# Interface substitutions in a nanobody designed against a Listeria DUF4352 protein

A lone methionine, set in a patch of β-strands bordered by acidic residues, distinguished the site on the target, a DUF4352 domain-containing protein from Listeria.

Target sequence: MSPEGFKVSNVAPILGGNVTNIYVNSDASFVKIFRNLTITINQVKAEKLTAPTKKAPASDPQSYLNGKNGYVVTLDVSIQNRSNKDVIYKANEISLMNASKSVGGSLDNFVPDAYKLVGSKKDPFVFAPHKTARGLVTFTMDEATYDSIKNNTKIGVLNPDDFDNTLKDKDDDIVVPYNIH

Starting nanobody: QVQLVESGGGLVQPGGSLRLSCAASGSTFILIKSGWYRQAPGKQRELVAHIRWKGSTKYADSVKGRFTISRDNAKNTVYLQMNSLKPEDTAVYYCNERHVDDDATYPDDYKPIYSWGQGTQVTVSS

The two are predicted to dock like this:
């Protein structure tokens, strides 16, 4: 995804209102290497939504921001399986957090089909040997939550070992500072 | 610094139940995962169950379906509900937590912190 394409809002088509990119970083500075798997954050943006003019259906998780001001943080993520075996990775388990708040990722909310992070056709969480997949992970927040974490954000990235009993990766989970503001 | 205090151990008959608690103090850190380990006499310490910051859980095969790990974040307490206890569950049970420093501002300086409780004895015997 180009830096220009990444700036196009996927929030506005669903909720309307005034959607502004308040933070964008196109520098791929986050690269973490587990034994069998490399995770790269290629780009990050934060979008502010004010005065939404459309509503998602109430049963839709995107409805969380119906009628509200809020924020969507989006990560452009690459996952590379460097091993000769299938690796399970659930990228929606990536989290933005500090000591008081934690926000989980979504592979679907505000993510167009063309930018879905998909490991394989059969199972989006399964990455074939030597497969690299790229797509979006989103974090939807009300204003209080974004204000709480924006100046003291940690990113949590689980090691692959906890997703697949047949893959024994001894790496620790990664929890480190990461700017979203 | 994080301190962990276990409680809830004791003597119980086979088929019985116990609930272990591990209370954490020192709240300036980000909790990553909480776990229960056990060590029987003459054996190595083994992982029994853990719960991660997202709430996902993992269990040793020997305890699946009988033990449940859970966490009350408001009380900074992790629990192990142990049902259908067997003599082979006899051990000292230790709680363990991994934390990271909430004050760290640079990735290269960020170091994980691991804390252990003192242990609580569970004895399953007729």
């Amino acid at each position: 995804m180009s830096p220009e394409g990444f700036k196009v809002s996927n929030v506005a088509p669903i909720l309307g209102g005034n959607v502004t990119n308040i933070y964008v970083n196109s520098d791929a500075s986050f690269v973490k290497i587990f034994r069998n798997l490399t995770i790269t954050i290629n780009q990050v943006k934060a979008e502010k939504l004010t005065a939404p003019t459309k509503k998602a259906p109430a049963s839709d998780p995107q409805s969380y921001l119906n009628g509200k001001n809020g924020y969507v943080v989006t990560l452009d993520v690459s996952i590379q399986n460097r091993s000769n075996k299938d690796v399970i990775y659930k990228a929606n388990e990536i989290s933005l957090m500090n000591a008081s708040k934690s926000v989980g990722g979504s592979l679907d909310n505000f993510v167009p089909d063309a930018y879905k992070l998909v490991g394989s056709k059969k199972d989006p969480f399964v990455f074939a040997p030597h497969k690299t997949a790229r797509g979006l992970v989103t974090f939807t927040m009300d204003e209080a939550t974004y204000d709480s974490i924006k100046n003291n954000t940690k990113i949590g990235v689980l090691n692959p070992d906890d997703f697949d009993n047949t893959l024994k990766d001894k790496d620790d989970d990664i929890v480190v500072p990461y700017n979203i503001h | 610094q994080v301190q962990l205090v276990e409680s809830g151990g004791g003597l119980v008959q086979p088929g019985g139940s116990l609930r272990l608690s591990c209370a954490a103090s020192g709240s300036t850190f980000i909790l990553i995962k909480s776990g229960w380990y056990r060590q029987a006499p003459g054996k190595q310490r083994e992982l029994v169950a853990h719960i991660r910051w997202k709430g996902s859980t993992k269990y040793a095969d020997s305890v699946k379906g009988r033990f449940t790990i859970s966490r009350d974040n408001a009380k900074n307490t992790v629990y192990l509900q142990m049902n259908s206890l067997k003599p082979e569950d006899t051990a000292v049970y230790y709680c363990n937590e991994r934390h990271v420093d909430d004050d760290a501002t640079y990735p290269d300086d960020y170091k994980p912190i691991y804390s252990w409780g003192q242990g609580t004895q569970v004895t399953v015997s007729s």

All structures and binding changes were computed rather than measured. Residues were numbered sequentially along each chain, not by an antibody scheme. Each candidate was built from, and compared with, the best design so far, termed the template.

## 1. K54->T + Y110->F

In CDR2, K54 touched target E93 and hydrogen-bonded to the N92 backbone; in CDR3, Y110 lay against target K154, V176 and P177. The candidate outperformed the template in the model and replaced it. T54 hydrogen-bonded to E93 and reached target L158, while F110 added target V175. Either nonpolar gain may have helped.

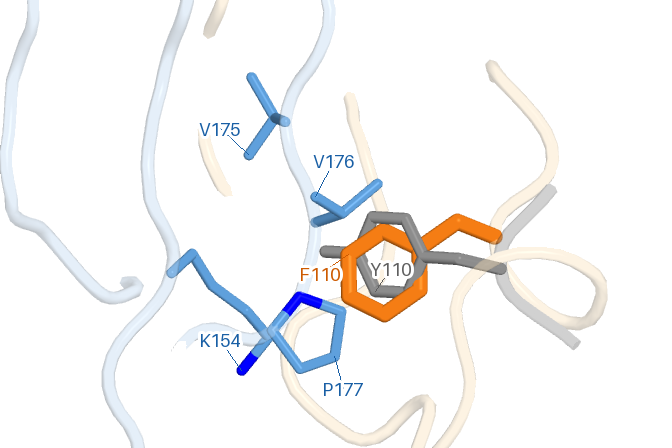
Y110->F beside target K154, V175, V176 and P177, with the old side chain gray, the new orange and target residues blue. Here and below, any dashes link polar atoms that lie close in one sampled model; the discussion ignores those that don't recur across predictions.

## 2. I32->V + R52->Y + F110->Q + Y114->R

I32 (CDR1) and F110 touched target V175, R52 (CDR2) formed a salt bridge with target D173, and Y114 (CDR3) hydrogen-bonded to target D172. Predicted affinity decreased sharply, and the template stood. Both polar links disappeared, and Q110 retained only target V176, suggesting that glutamine covered this nonpolar strand poorly, although no substitution was isolated.

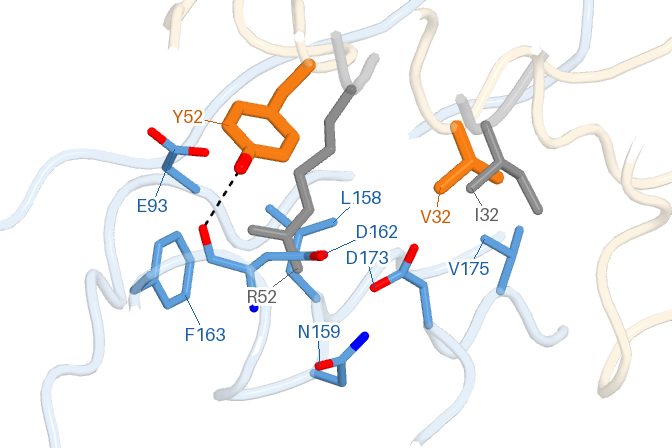
R52->Y and I32->V with target L158, D162, D173 and V175.

## 3. F29->W + Y59->F

F29 (CDR1) grazed target A99, and Y59 (CDR2) had no persistent contact. On this prediction, the substitutions made binding essentially no different, and neither was kept. Both new rings remained peripheral, which probably explained the tolerance.

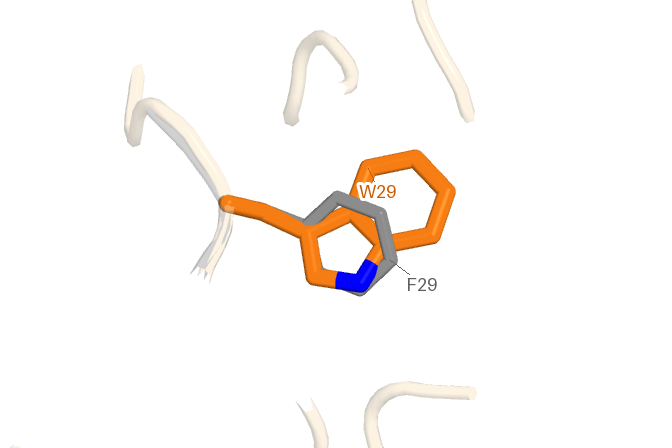
F29->W, with no target residue near enough to draw.

## 4. I30->M + S56->Q

I30 (CDR1) rested against target M97, N98, A99 and K154; S56 (CDR2) hydrogen-bonded to target E93. The candidate was expected to bind about as tightly as the template, which was retained. M30 preserved those contacts, consistent with one hydrophobic chain replacing another, while Q56 reached target D162 and F163.

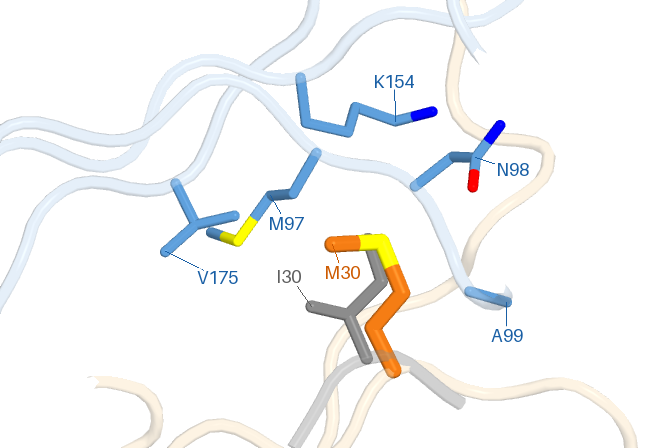
I30->M with target M97, N98, A99 and K154.

## 5. R52->L + W53->K + Y59->T + T105->I

R52 paired with target D173, while its neighbour W53 hydrogen-bonded to target S95 and covered M97, G156 and L158. Binder Y59 and T105 (CDR3) made little or no contact. The candidate greatly underperformed the template in the model and was discarded. It could not be placed reliably; exchanging a broad ring for a charge on a largely nonpolar surface was one plausible cause.

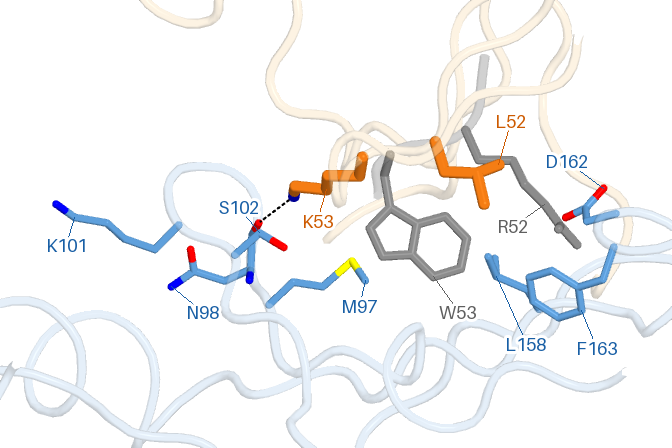
W53->K and R52->L with target M97, L158 and D162.

## 6. H50->F + D102->F

H50 (CDR2) brushed target D162. D102 (CDR3) hydrogen-bonded to target A99, N152 and K154, also forming a salt bridge with that lysine. Computed affinity fell steeply, leaving the template unchanged. No dependable arrangement emerged, perhaps because phenylalanine could not supply aspartate's polar interactions.

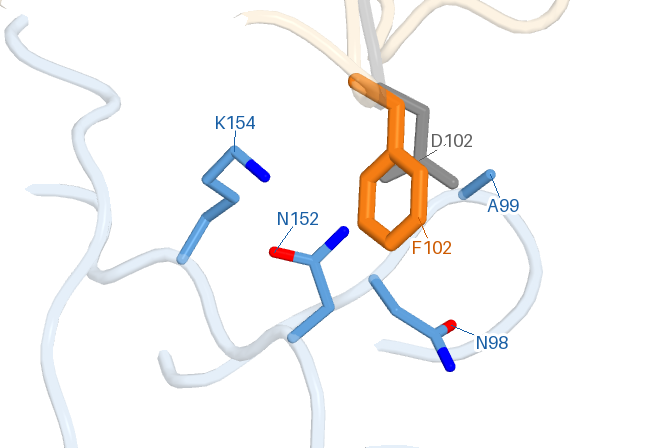
D102->F with target A99, N152 and K154.

## 7. R52->V + D101->P + A104->L + Y106->S

R52 engaged target L158, N159, D162 and D173, whereas the three CDR3 residues at most skimmed the target. On this prediction, the substitutions made binding stronger, and all four entered the template. V52 kept only L158, but binder K33 took over the D173 salt bridge and L104 settled against target P177. This compensation and new packing may together have outweighed the arginine's loss.

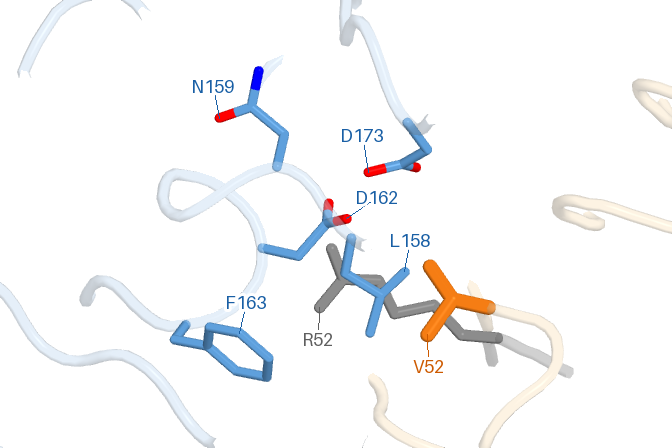
R52->V with target L158, N159, D162 and D173.

## 8. F29->L + T54->M + V100->E + F110->Q

F29 and V100 (CDR3) made only marginal contacts, T54 hydrogen-bonded to target E93, and F110 covered target I174, V175 and V176. The candidate was expected to bind less tightly and was set aside. The nanobody shifted, M54 reached target G104, and Q110 merely grazed target P177. Lost aromatic packing was again a possible cause.

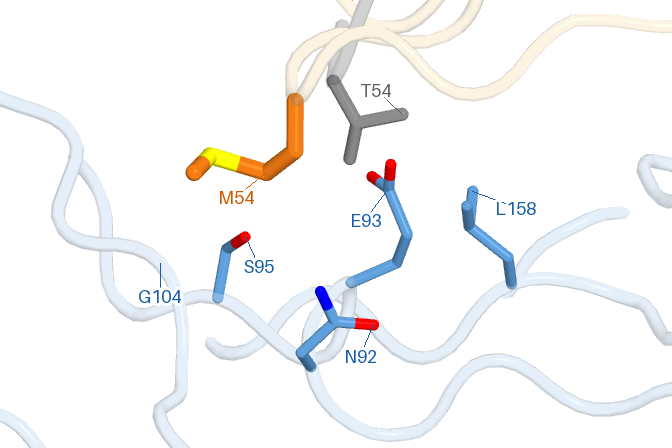
T54->M with target E93, G104 and L158.

## 9. V52->D + W53->H

V52 touched target L158, and W53 spanned the target strands around S95, M97 and G156. When assessed, the candidate fell far below the template in predicted binding and was dropped. Its placement was uncertain. Histidine probably filled less space, and aspartate may have been repelled by target D162 and D173.

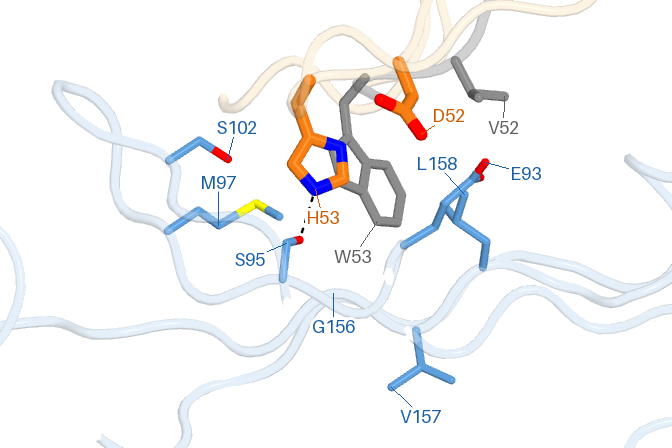
W53->H and V52->D with target S95, M97, G156 and L158.

## 10. D102->Q + T105->V

D102 hydrogen-bonded to target A99, N152 and K154, while T105 brushed target P177. Predicted affinity decreased, so the template remained. V105 stayed marginal, and Q102 kept most contacts but lost the side-chain hydrogen bond to N152, suggesting that the shorter, charged aspartate fitted better.

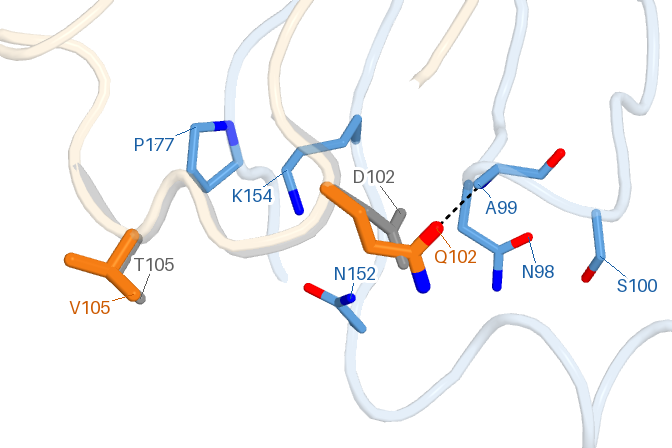
D102->Q and T105->V with target A99, N152, K154 and P177.

## 11. I30->K + P107->L

I30 nestled among target M97, N98, A99, K154 and V175; P107 (CDR3) lay on target V176 and P177. On this prediction, the pair made binding much weaker and was rejected. K30 kept only glancing contacts, and L107 lost V176. Lysine probably suited neither the nonpolar surface nor the neighbouring positive charge.

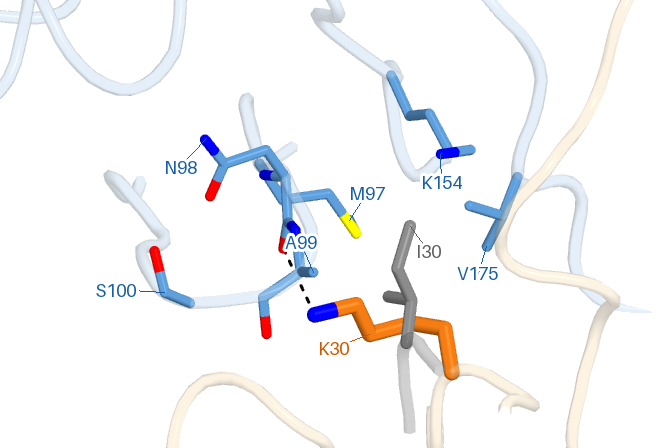
I30->K with target M97, A99, K154 and V175.

## 12. D102->L + P107->I

D102 supplied the hydrogen bonds around target N152, and P107 touched target V176 and P177. The candidate was expected to bind far less tightly and was not adopted. L102 only touched target A99, and I107 only V176. The vanished hydrogen bonds offered a likely explanation, although removing proline may also have altered the loop.

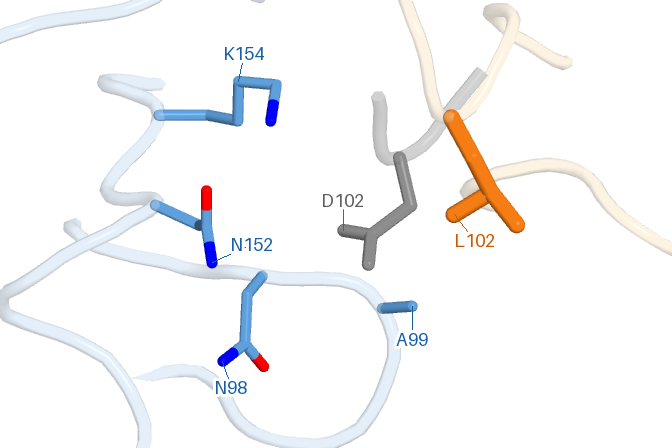
D102->L with target A99, N152 and K154.

## 13. T54->I + D102->P

T54 hydrogen-bonded to target E93, and D102 to target A99, N152 and K154. In the model, the candidate substantially underperformed the template, which stayed. I54 touched E93 without hydrogen bonding, and P102 retained just a backbone bond to K154. Losing polar side chains plausibly cost both positions.

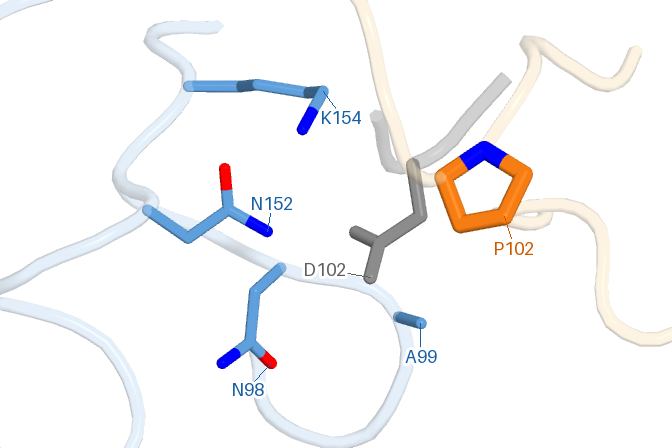
D102->P with target A99, N152 and K154.

## 14. T28->I + S56->D

T28 (CDR1) skimmed target A99, and S56 hydrogen-bonded to target E93. Predicted affinity increased, and the candidate became the template. I28 remained marginal, whereas D56 formed a salt bridge with target K90 and touched F163. These gains may have outweighed repulsion from nearby E93, though D56 was never tested alone.

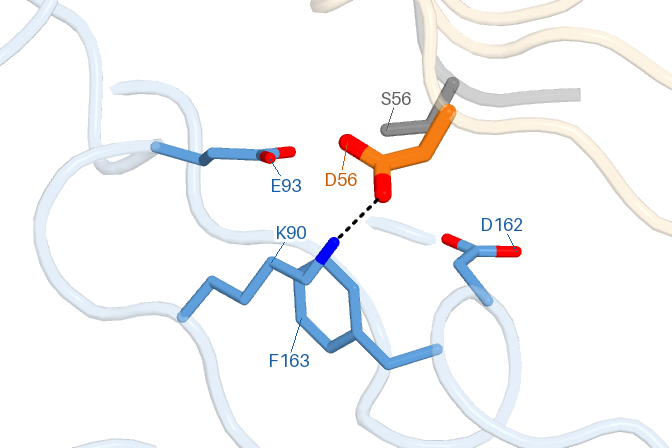
S56->D with target K90, E93 and F163.

## 15. W53->I + L104->Y + F110->W + P112->N

W53 covered the patch around target M97, L104 and F110 lined the target strand from I174 to P177, and P112 (CDR3) had no lasting contact. On this prediction, the substitutions made binding far weaker, and none was kept. No trustworthy contacts could be assigned; losing the ring at position 53 or crowding that strand might have been responsible.

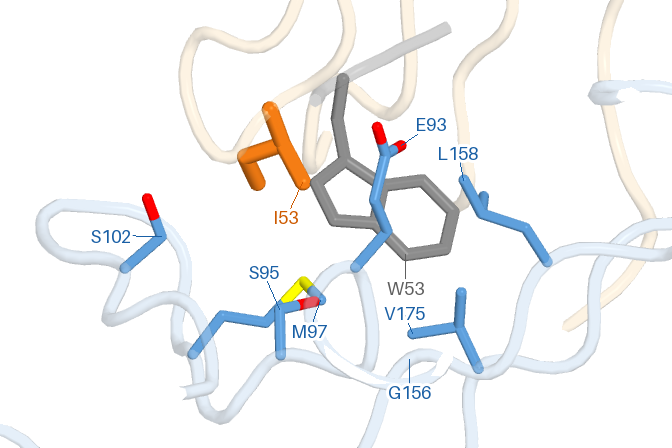
W53->I with target S95, M97, G156 and L158.

## 16. F29->I + I30->E

F29 grazed target A99, while I30 sat against target M97, K154 and their neighbours. The candidate was expected to bind much less tightly and was discarded. Its position was unresolved, but a charge at position 30 again seemed a poor replacement for hydrophobic packing.

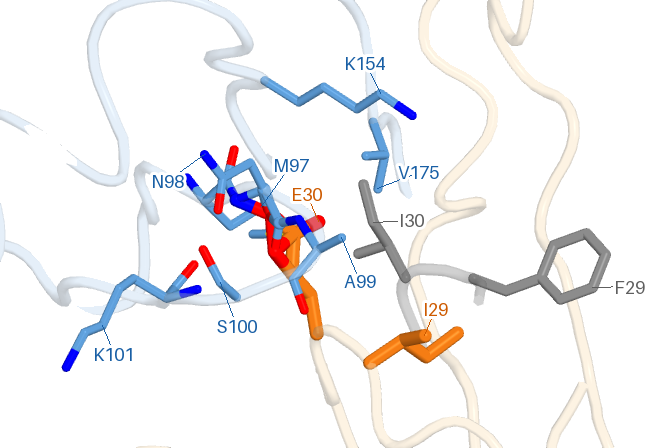
I30->E and F29->I with target M97, A99, K154 and V175.

## The final design and the target's preferences

Candidate 14 was the best overall, with far stronger predicted binding than the starting nanobody. It carried T28->I + R52->V + K54->T + S56->D + D101->P + A104->L + Y106->S + Y110->F.

Final sequence: QVQLVESGGGLVQPGGSLRLSCAASGSIFILIKSGWYRQAPGKQRELVAHIVWTGDTKYADSVKGRFTISRDNAKNTVYLQMNSLKPEDTAVYYCNERHVPDDLTSPDDFKPIYSWGQGTQVTVSS

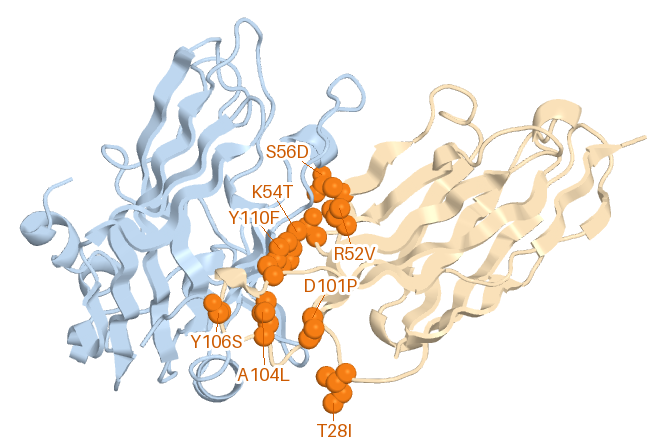
The final complex, with the target pale blue, the binder pale orange and side chains differing from the start as orange spheres.

The predictions favored keeping three original binder features: a hydrophobic chain at position 30 beside target M97, tryptophan at 53 across target S95, M97 and L158, and aspartate at 102, hydrogen-bonded to target A99 and N152. Around these, they favored V52 against target L158, T54 bonded to target E93, D56 near target K90, and K33 opposite target D162 and D173. Nonpolar L104, P107 and F110 covered the target strand from I174 to P177.

Because substitutions always came in groups, these preferences remained inferences. The predictions argued against a charge at binder position 30, glutamine at 110, and replacing W53, D102 or, less clearly, P107.